Client: The target is 2-amino-4-hydroxy-6-hydroxymethyldihydropteridine diphosphokinase from Prevotella: MHDILIAIGTNVIADRIRFVEVYLEQCFENVRFTQIIPTEPIGERFKGKQFFNAVMAGNTNMAMSEVEEQLKRIEQLAGNTLDKRNMGVVEADIDLLMYDDVKLHEKDWQRSYIKELVEELRVKKLKKELKELKKELKELRS

The starting nanobody, numbered sequentially, is: QVQLVESGGGLVQAGGSLRLSCAASGSISNIKTNGWYRQAPGKQRELVAAINREGTIPYADSVKGRFTLSRDNAKNTVYLQMNSLKPEDTAVYYCNVRLNKLYWGQGTQVTVSS

Backbone model:
């Protein structure tokens, strides 16, 4: 079972990410999503187009290349085409950011919204673990 | 163990309708998503529609506006209403359910003649 982080972006409507999330839940296990946030476009051809982003954490038994193939299929299901992207329309960008300890798409990791969303997942996980530890300590003192 | 039984397939003329059913039974108290896929001869299995717990239903572009997914939680059954059928919709249709693992039905044949 491998740990994964997946970035999701769109410049059409925020709810496109909700649709992508259903497809991701079909493909991967133990899936957790961040909030969807508005972000500024990156790149000249996207100038003036509002983006929305989220990050997913999850688990899989798939190899890295199989994960990338599944994400490409989900992008196509969401309506992505090369022609739309060349015209500045991103129905859904779905990228594998991390597979176990291997970071992918290094440019994306430099972006502040990626750092913020990944930190959201890390903080939520730590808070959940702390709550469970406190509960276990109370039961032991009983 | 999870068991899935698809039904409602068959032969229909182009422009016709069929309603597929997928009934789930067994250890099914925590279904996260349900999906419908199809596989035509010589092609890979492709997602047609899926639904999560919140009721969000994405559709493949090729079926949007013609197919409708619905769910009856009391019967643990999802349906795929297929209208305005085309010969290109001819395939074996599979349902699945996501709990921790993904469980598949055995499939039901849909054949659309011109």
């Amino acid at each position: 079972m491998h740990d994964i982080l997946i970035a999701i972006g769109t410049n059409v409507i925020a709810d496109r990410i909700r649709f992508v999330e259903v497809y991701l839940e079909q493909c991967f296990e133990n899936v957790r999503f961040t909030q969807i946030i508005p972000t500024e476009p990156i790149g000249e051809r996207f100038k003036g187009k509002q983006f929305f982003n989220a990050v997913m954490a999850g688990n899989t038994n798939m190899a890295m290349s199989e994960v990338e193939e599944q994400l490409k299929r989900i992008e196509q299901l969401a309506g992505n085409t090369l022609d739309k992207r060349n015209m500045g329309v991103v129905e859904a960008d779905i990228d594998l950011l991390m597979y176990d300890d291997v970071k992918l798409h290094e440019k994306d990791w430099q972006r502040s919204y990626i750092k913020e969303l990944v930190e959201e997942l890390r903080v939520k996980k730590l808070k959940k673990e702390l709550k469970e530890l406190k509960k276990e300590l109370k039961e032991l003192r009983s | 163990q999870v068991q899935l039984v698809e039904s409602g397939g068959g032969l229909v003329q182009a422009g016709g309708s069929l309603r597929l059913s997928c009934a789930a039974s067994g250890s099914i108290s925590n279904i996260k998503t349900n999906g419908w896929y199809r596989q035509a001869p010589g092609k890979q299995r492709e997602l047609v529609a899926a639904i999560n717990r919140e009721g969000t239903i994405p559709y493949a572009d090729s079926v949007k506006g013609r197919f409708t997914l619905s769910r009856d939680n009391a019967k643990n059954t999802v349906y795929l209403q297929m209208n305005s059928l085309k010969p290109e919709d001819t395939a074996v249709y599979y349902c699945n359910v996501r709990l921790n693992k993904l469980y598949w039905g055995q499939g039901t044949q849909v054949t659309v003649s011109s």

Consultant: All structures and binding effects here are computed predictions, not measurements.

Client: The first step changes binder T to V at position 33, N to T at 34 and T to V at 56. In CDR1, T33 touches target E25 and hydrogen-bonds to Q26, which N34 grazes. In CDR2, T56 meets target F19 and V22. What is the net effect?

Consultant: A large predicted loss, with no reliable pose. Both threonine hydroxyls disappear, but no single mutation can be blamed.

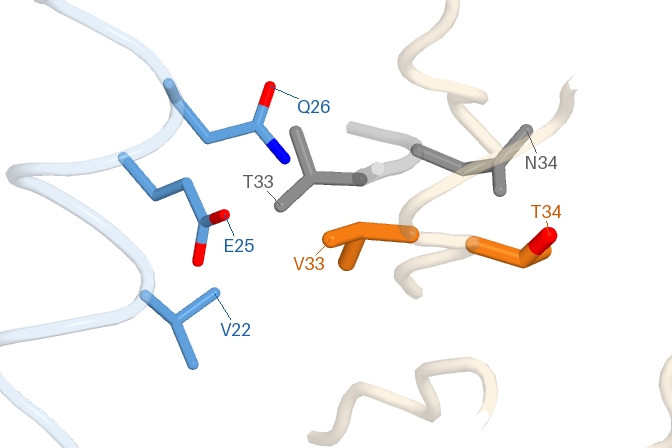
T to V at 33 and N to T at 34 near target V22, E25 and Q26, with old side chains gray, new ones orange and the target blue. Each close-up shows one of several predicted models, with close polar atoms joined by dashes; only those that persist from model to model count as bonds in the text.

Client: Does L to H at position 102 weaken binding? This CDR3 leucine brushes target Q26.

Consultant: Yes, sharply, in the prediction, and no convincing pose remains. The site may prefer a nonpolar side chain.

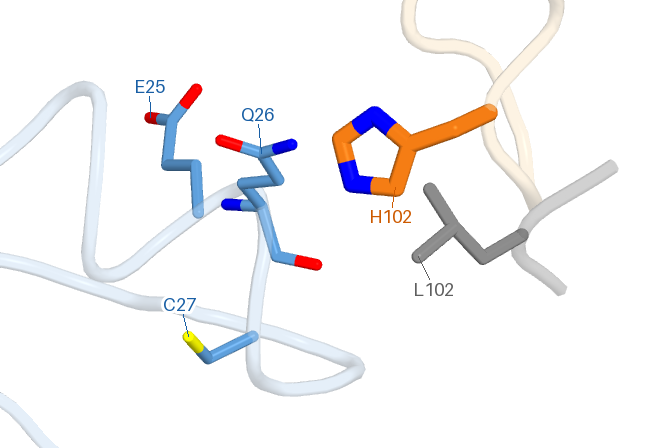
L to H at 102, with target E25, Q26 and C27.

Client: Are T to G at 33, G to S at 35 and A to W at 50 likely to hurt? T33 contacts target E25 and Q26, G35 skims Q26, and A50 in CDR2 rests against it.

Consultant: Yes, they likely hurt badly, leaving the pose uncertain. Tryptophan may crowd Q26, though its effect isn't isolated.

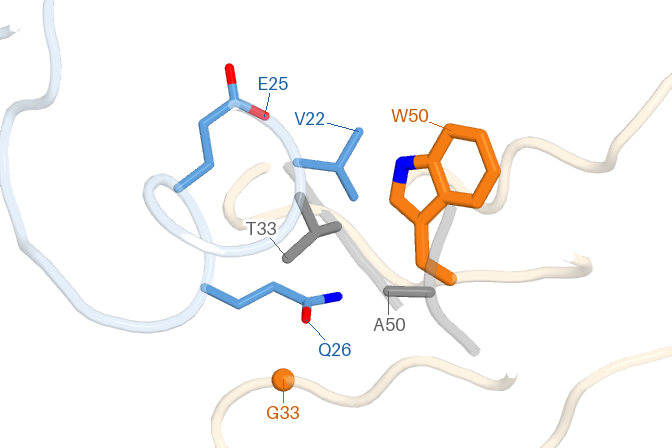
A to W at 50 and T to G at 33, with target V22, E25 and Q26.

Client: Does N to D at position 96 hurt? This CDR3 asparagine hydrogen-bonds to target Q26.

Consultant: Yes, predicted binding falls steeply, with no dependable pose. Aspartate cannot donate a side-chain hydrogen bond, and its charge may be costly to bury.

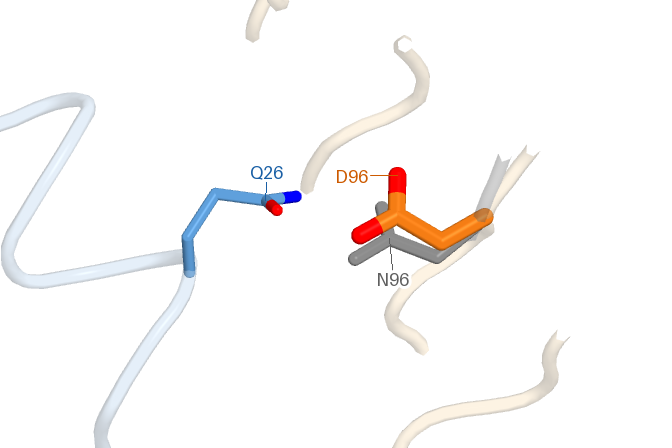
N to D at 96, overlaid on the earlier pose, with target Q26.

Client: What's the verdict on Y to D at position 59 in CDR2, whose backbone hydrogen-bonds to target Y23?

Consultant: Unfavorable: much weaker predicted binding. The pose moves, the bond goes, and D59 only grazes target F19. Tyrosine may help position the backbone.

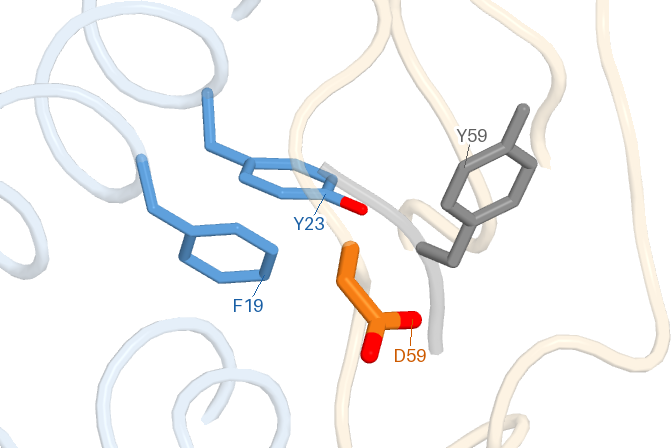
Y to D at 59, with target F19 and Y23.

Client: Take T to A at 33, Y to D at 59 and R to F at 98. T33 contacts target E25 and Q26, Y59 bonds to Y23, and R98 in CDR3 bonds to the backbone of E25 and Q26. Help, hindrance or neither?

Consultant: A major predicted hindrance, without a credible pose. Alanine and phenylalanine cannot make those side-chain bonds, but the aspartate already hurts alone.

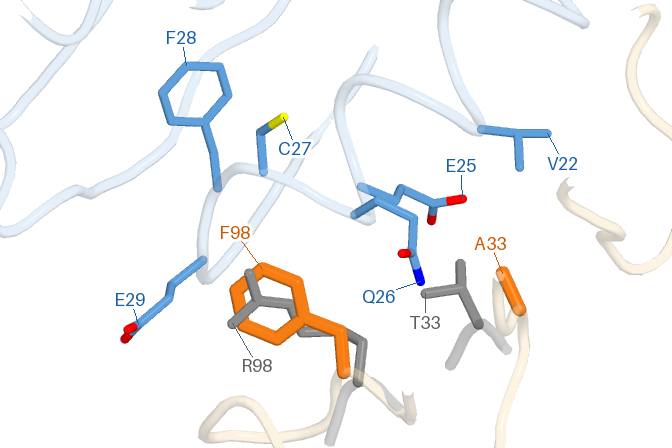
R to F at 98 and T to A at 33, overlaid on the earlier pose, with target V22 and E25 through E29.

Client: What is the net effect of T to V at position 33 alone, where threonine contacts target E25 and Q26?

Consultant: A predicted gain, making this the template. V33 keeps E25 but loses the Q26 bond. The pose shifts, bringing framework Y37 against target Y23 and L47 against F19. That nonpolar packing may outweigh the lost contacts.

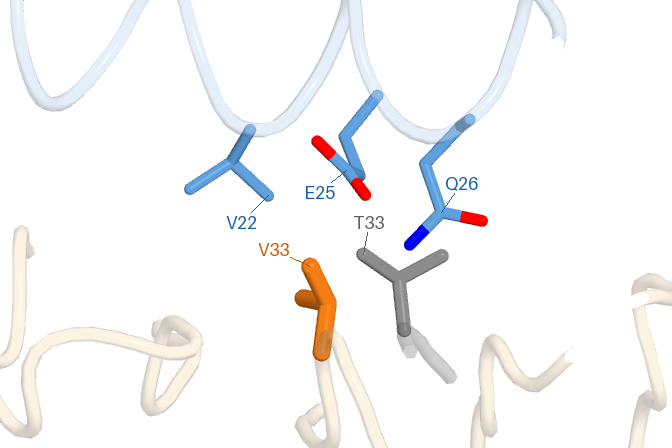
T to V at 33, with target V22, E25 and Q26.

Client: Does Y to H at position 59 weaken binding? The tyrosine now just brushes target F19.

Consultant: Yes, greatly, in the model, and no trustworthy pose emerges. So faint a contact doesn't explain it.

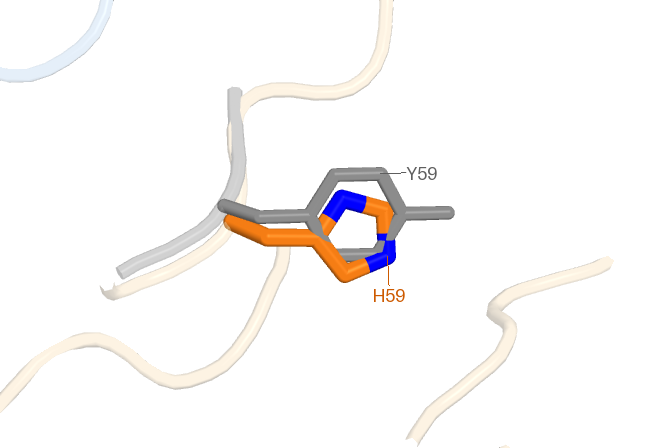
Y to H at 59, with no target residue close enough to draw.

Client: Is V to F at position 33, which lies against target E25, likely to hurt?

Consultant: Yes, it likely hurts a lot. The phenylalanine finds no lasting contact, and binder R98 loses a bond to the target's F28 backbone. The ring may be too bulky here.

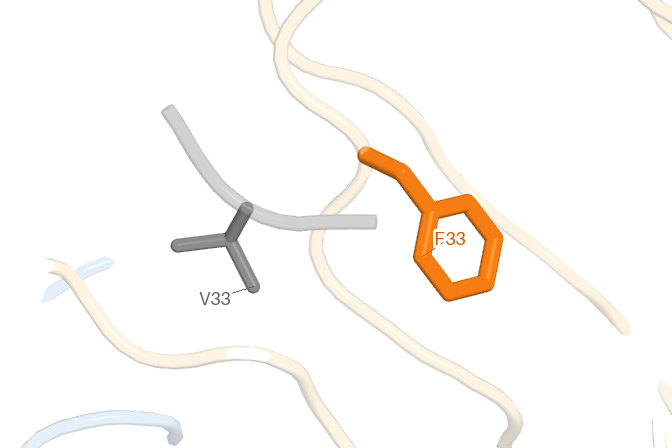
V to F at 33, the old binder overlaid on the new pose, with no target residue close enough to draw.

Client: Does I to F at position 51 hurt? This CDR2 residue has no stable target contact.

Consultant: Yes, predicted binding drops heavily. F51 makes none either. Binder E54 gains target R18, but V33 leaves target E25 and Y37 leaves Y23, suggesting an indirect effect on loop shape.

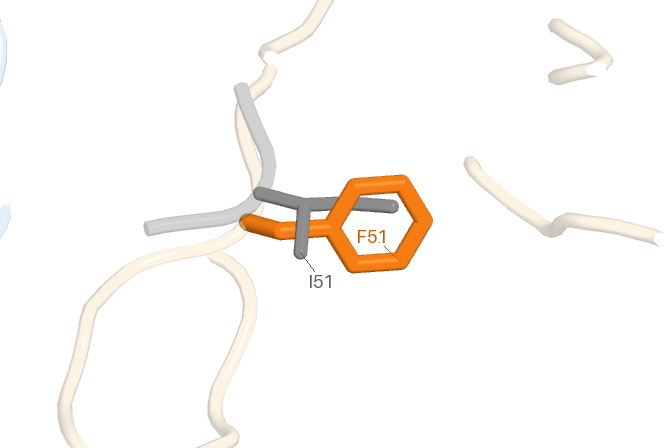
I to F at 51, with no target residue close enough to draw.

Client: What's the verdict on R to L at 53, T to I at 56 and L to F at 102? R53 in CDR2 forms a salt bridge with target E25, T56 grazes R18, and L102 touches Q26.

Consultant: Unfavorable: far weaker predicted binding. L53 meets target E25 and F33, I56 meets R18, and F102 meets E25 and Q26. Binder V33 and Y37 lose packing. The new contacts may not repay the missing salt bridge.

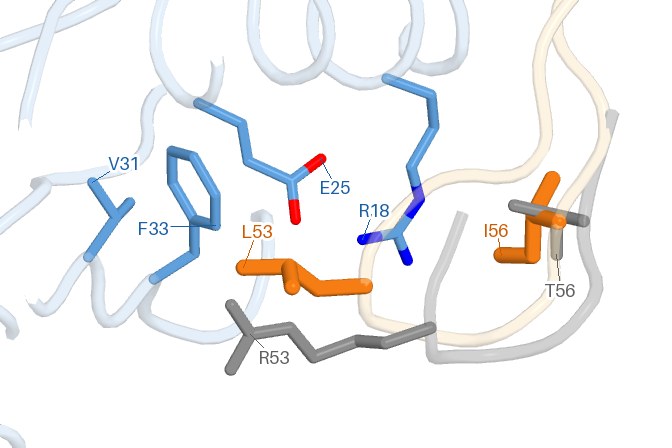
R to L at 53 and T to I at 56, with target R18, E25, V31 and F33.

Client: Take I to F at 51, E to R at 54 and L to I at 102. I51 has no stable contact, E54 in CDR2 skims target R18, and L102 touches Q26. Help, hindrance or neither?

Consultant: A predicted help, and all three enter the template. R54 forms a salt bridge with target E21, bonds to the T34 backbone and lies against R18 and I36. I102 keeps Q26, F51 stays out of contact, and binder V33 and Y37 again lose packing. Since F51 hurts alone, arginine is the plausible driver, though it isn't isolated.

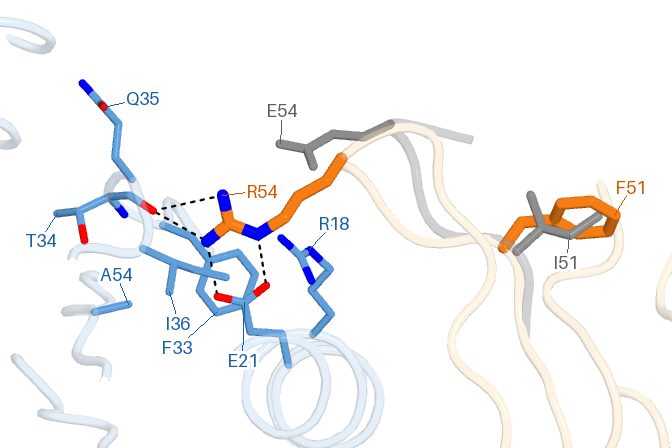
E to R at 54 and I to F at 51, with target R18, E21, F33 through I36, and A54.

Client: What is the net effect of R to K at 54, P to Y at 58 and I to V at 102? R54 has those contacts around target E21, P58 in CDR2 rests on R18 and F19, and I102 touches Q26.

Consultant: A large predicted loss. Y58 bonds to target D15 and packs along its helix, and V102 keeps Q26, but K54 holds nothing steadily. Charge alone may not replace arginine's branched hydrogen-bonding group, although the mutations are confounded.

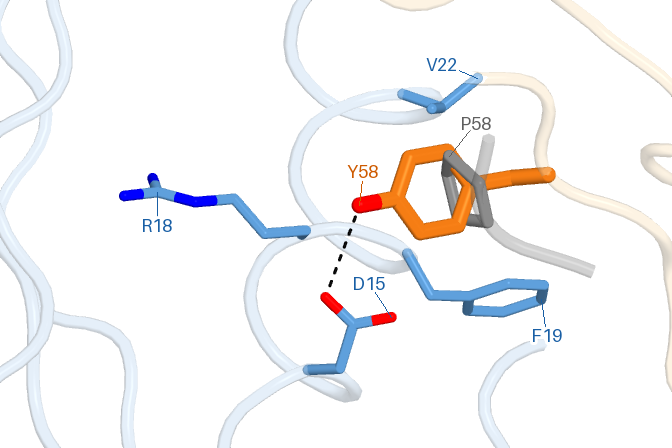
P to Y at 58, with target D15, R18, F19 and V22.

Client: Does P to L at position 58 alone weaken binding? Proline sits against target R18 and F19.

Consultant: Yes, markedly, by prediction. L58 meets target V22 instead, while binder L47 and A50 lose it. New polar contacts elsewhere don't compensate. Proline's compact, rigid ring probably suits this helix face better.

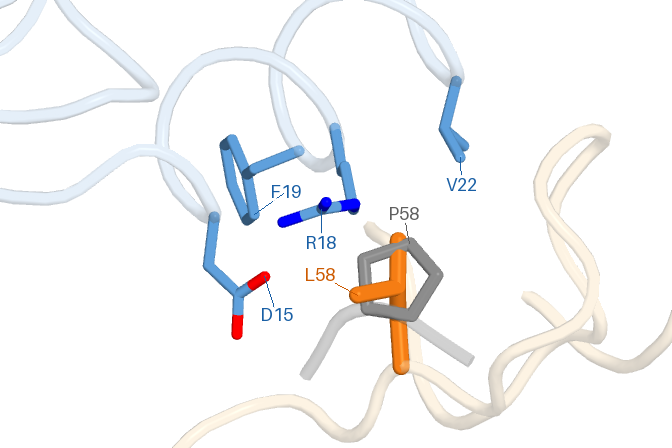
P to L at 58, with target D15, R18, F19 and V22.

Client: Is R to Q at position 98 likely to hurt? R98 bonds to the backbone of target E25 and F28 and pairs with E29.

Consultant: No, the interaction probably stays about the same, so the template keeps arginine. Q98 holds only E25, but binder V33 and Y37 regain their packing, perhaps offsetting the loss.

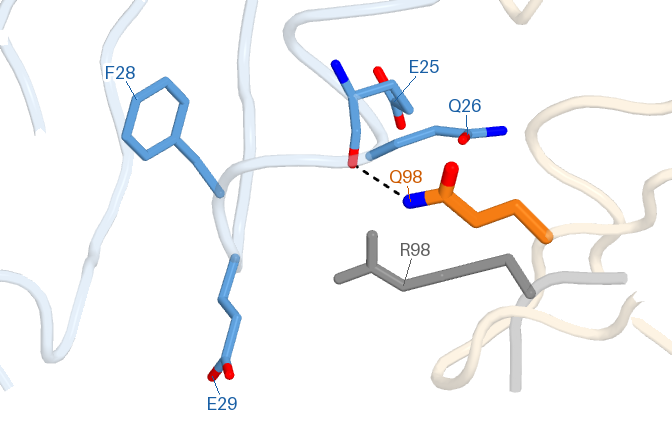
R to Q at 98, with target E25, Q26, F28 and E29.

Client: Does V to T at position 33 hurt? The template's valine has no lasting target contact.

Consultant: No, it is predicted to help, and is carried forward. T33 meets target V22 and E25. Binder T56 gains target R18, and Y37 gains Y23 while losing a bond to Q26. This reverses the earlier mutation, so the preference apparently depends on the surrounding residues and pose.

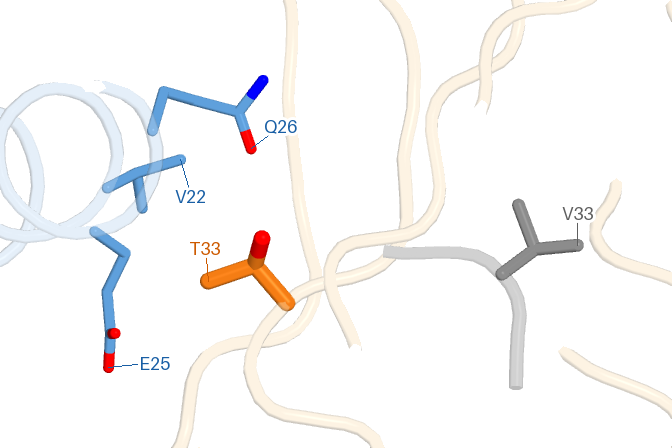
V to T at 33, the old binder overlaid on the new pose, with target V22, E25 and Q26.

Client: What's the verdict on K to S at 32, R to E at 53 and Y to L at 59? K32 in CDR1 grazes target E25, and Y59 grazes F19. R53 pairs with target E25, bonds to the V31 backbone and touches F33.

Consultant: Unfavorable: much weaker predicted binding. S32 and E53 lack stable contacts, while L59 still grazes F19. Repulsion between binder E53 and target E25 is one plausible cause.

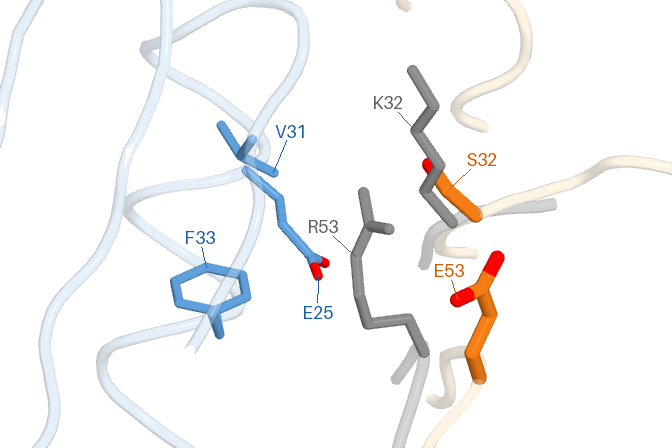
R to E at 53 and K to S at 32, with target E25, V31 and F33.

Client: Which design is best overall?

Consultant: The template with T33 restored, predicted to bind far better than the start. It carries I to F at 51, E to R at 54 and L to I at 102: QVQLVESGGGLVQAGGSLRLSCAASGSISNIKTNGWYRQAPGKQRELVAAFNRRGTIPYADSVKGRFTLSRDNAKNTVYLQMNSLKPEDTAVYYCNVRLNKIYWGQGTQVTVSS

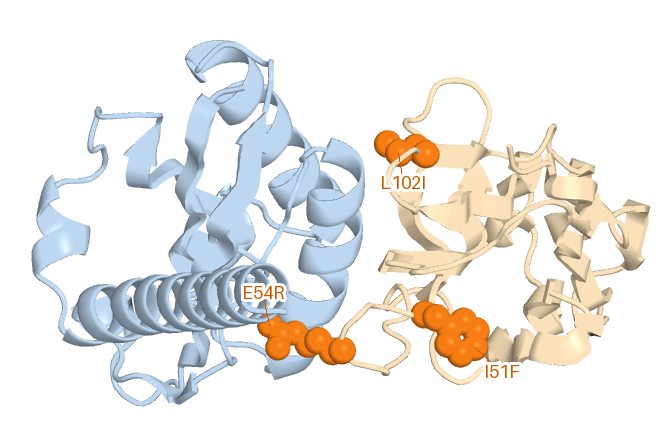
The final complex, target pale blue and binder pale orange, with side chains that differ from the start as orange spheres.

Client: What does this target want from a binder?

Consultant: The predictions favor arginines at binder positions 53 and 54, pairing with target E25 and E21 and bonding to nearby backbone. Binder Y37, L47, A50 and P58 cover the largely nonpolar helix face of target F19, V22 and Y23. Position 33 suits a small branched residue, finally threonine, and 102 suits leucine or isoleucine beside target Q26. Position 98 accepts arginine or glutamine, both able to bond to the target's backbone.

They also favor keeping binder Y59 and N96, and avoiding phenylalanine at 33, larger residues at 58, histidine at 102 and, more tentatively, acidic residues at 53 and 54.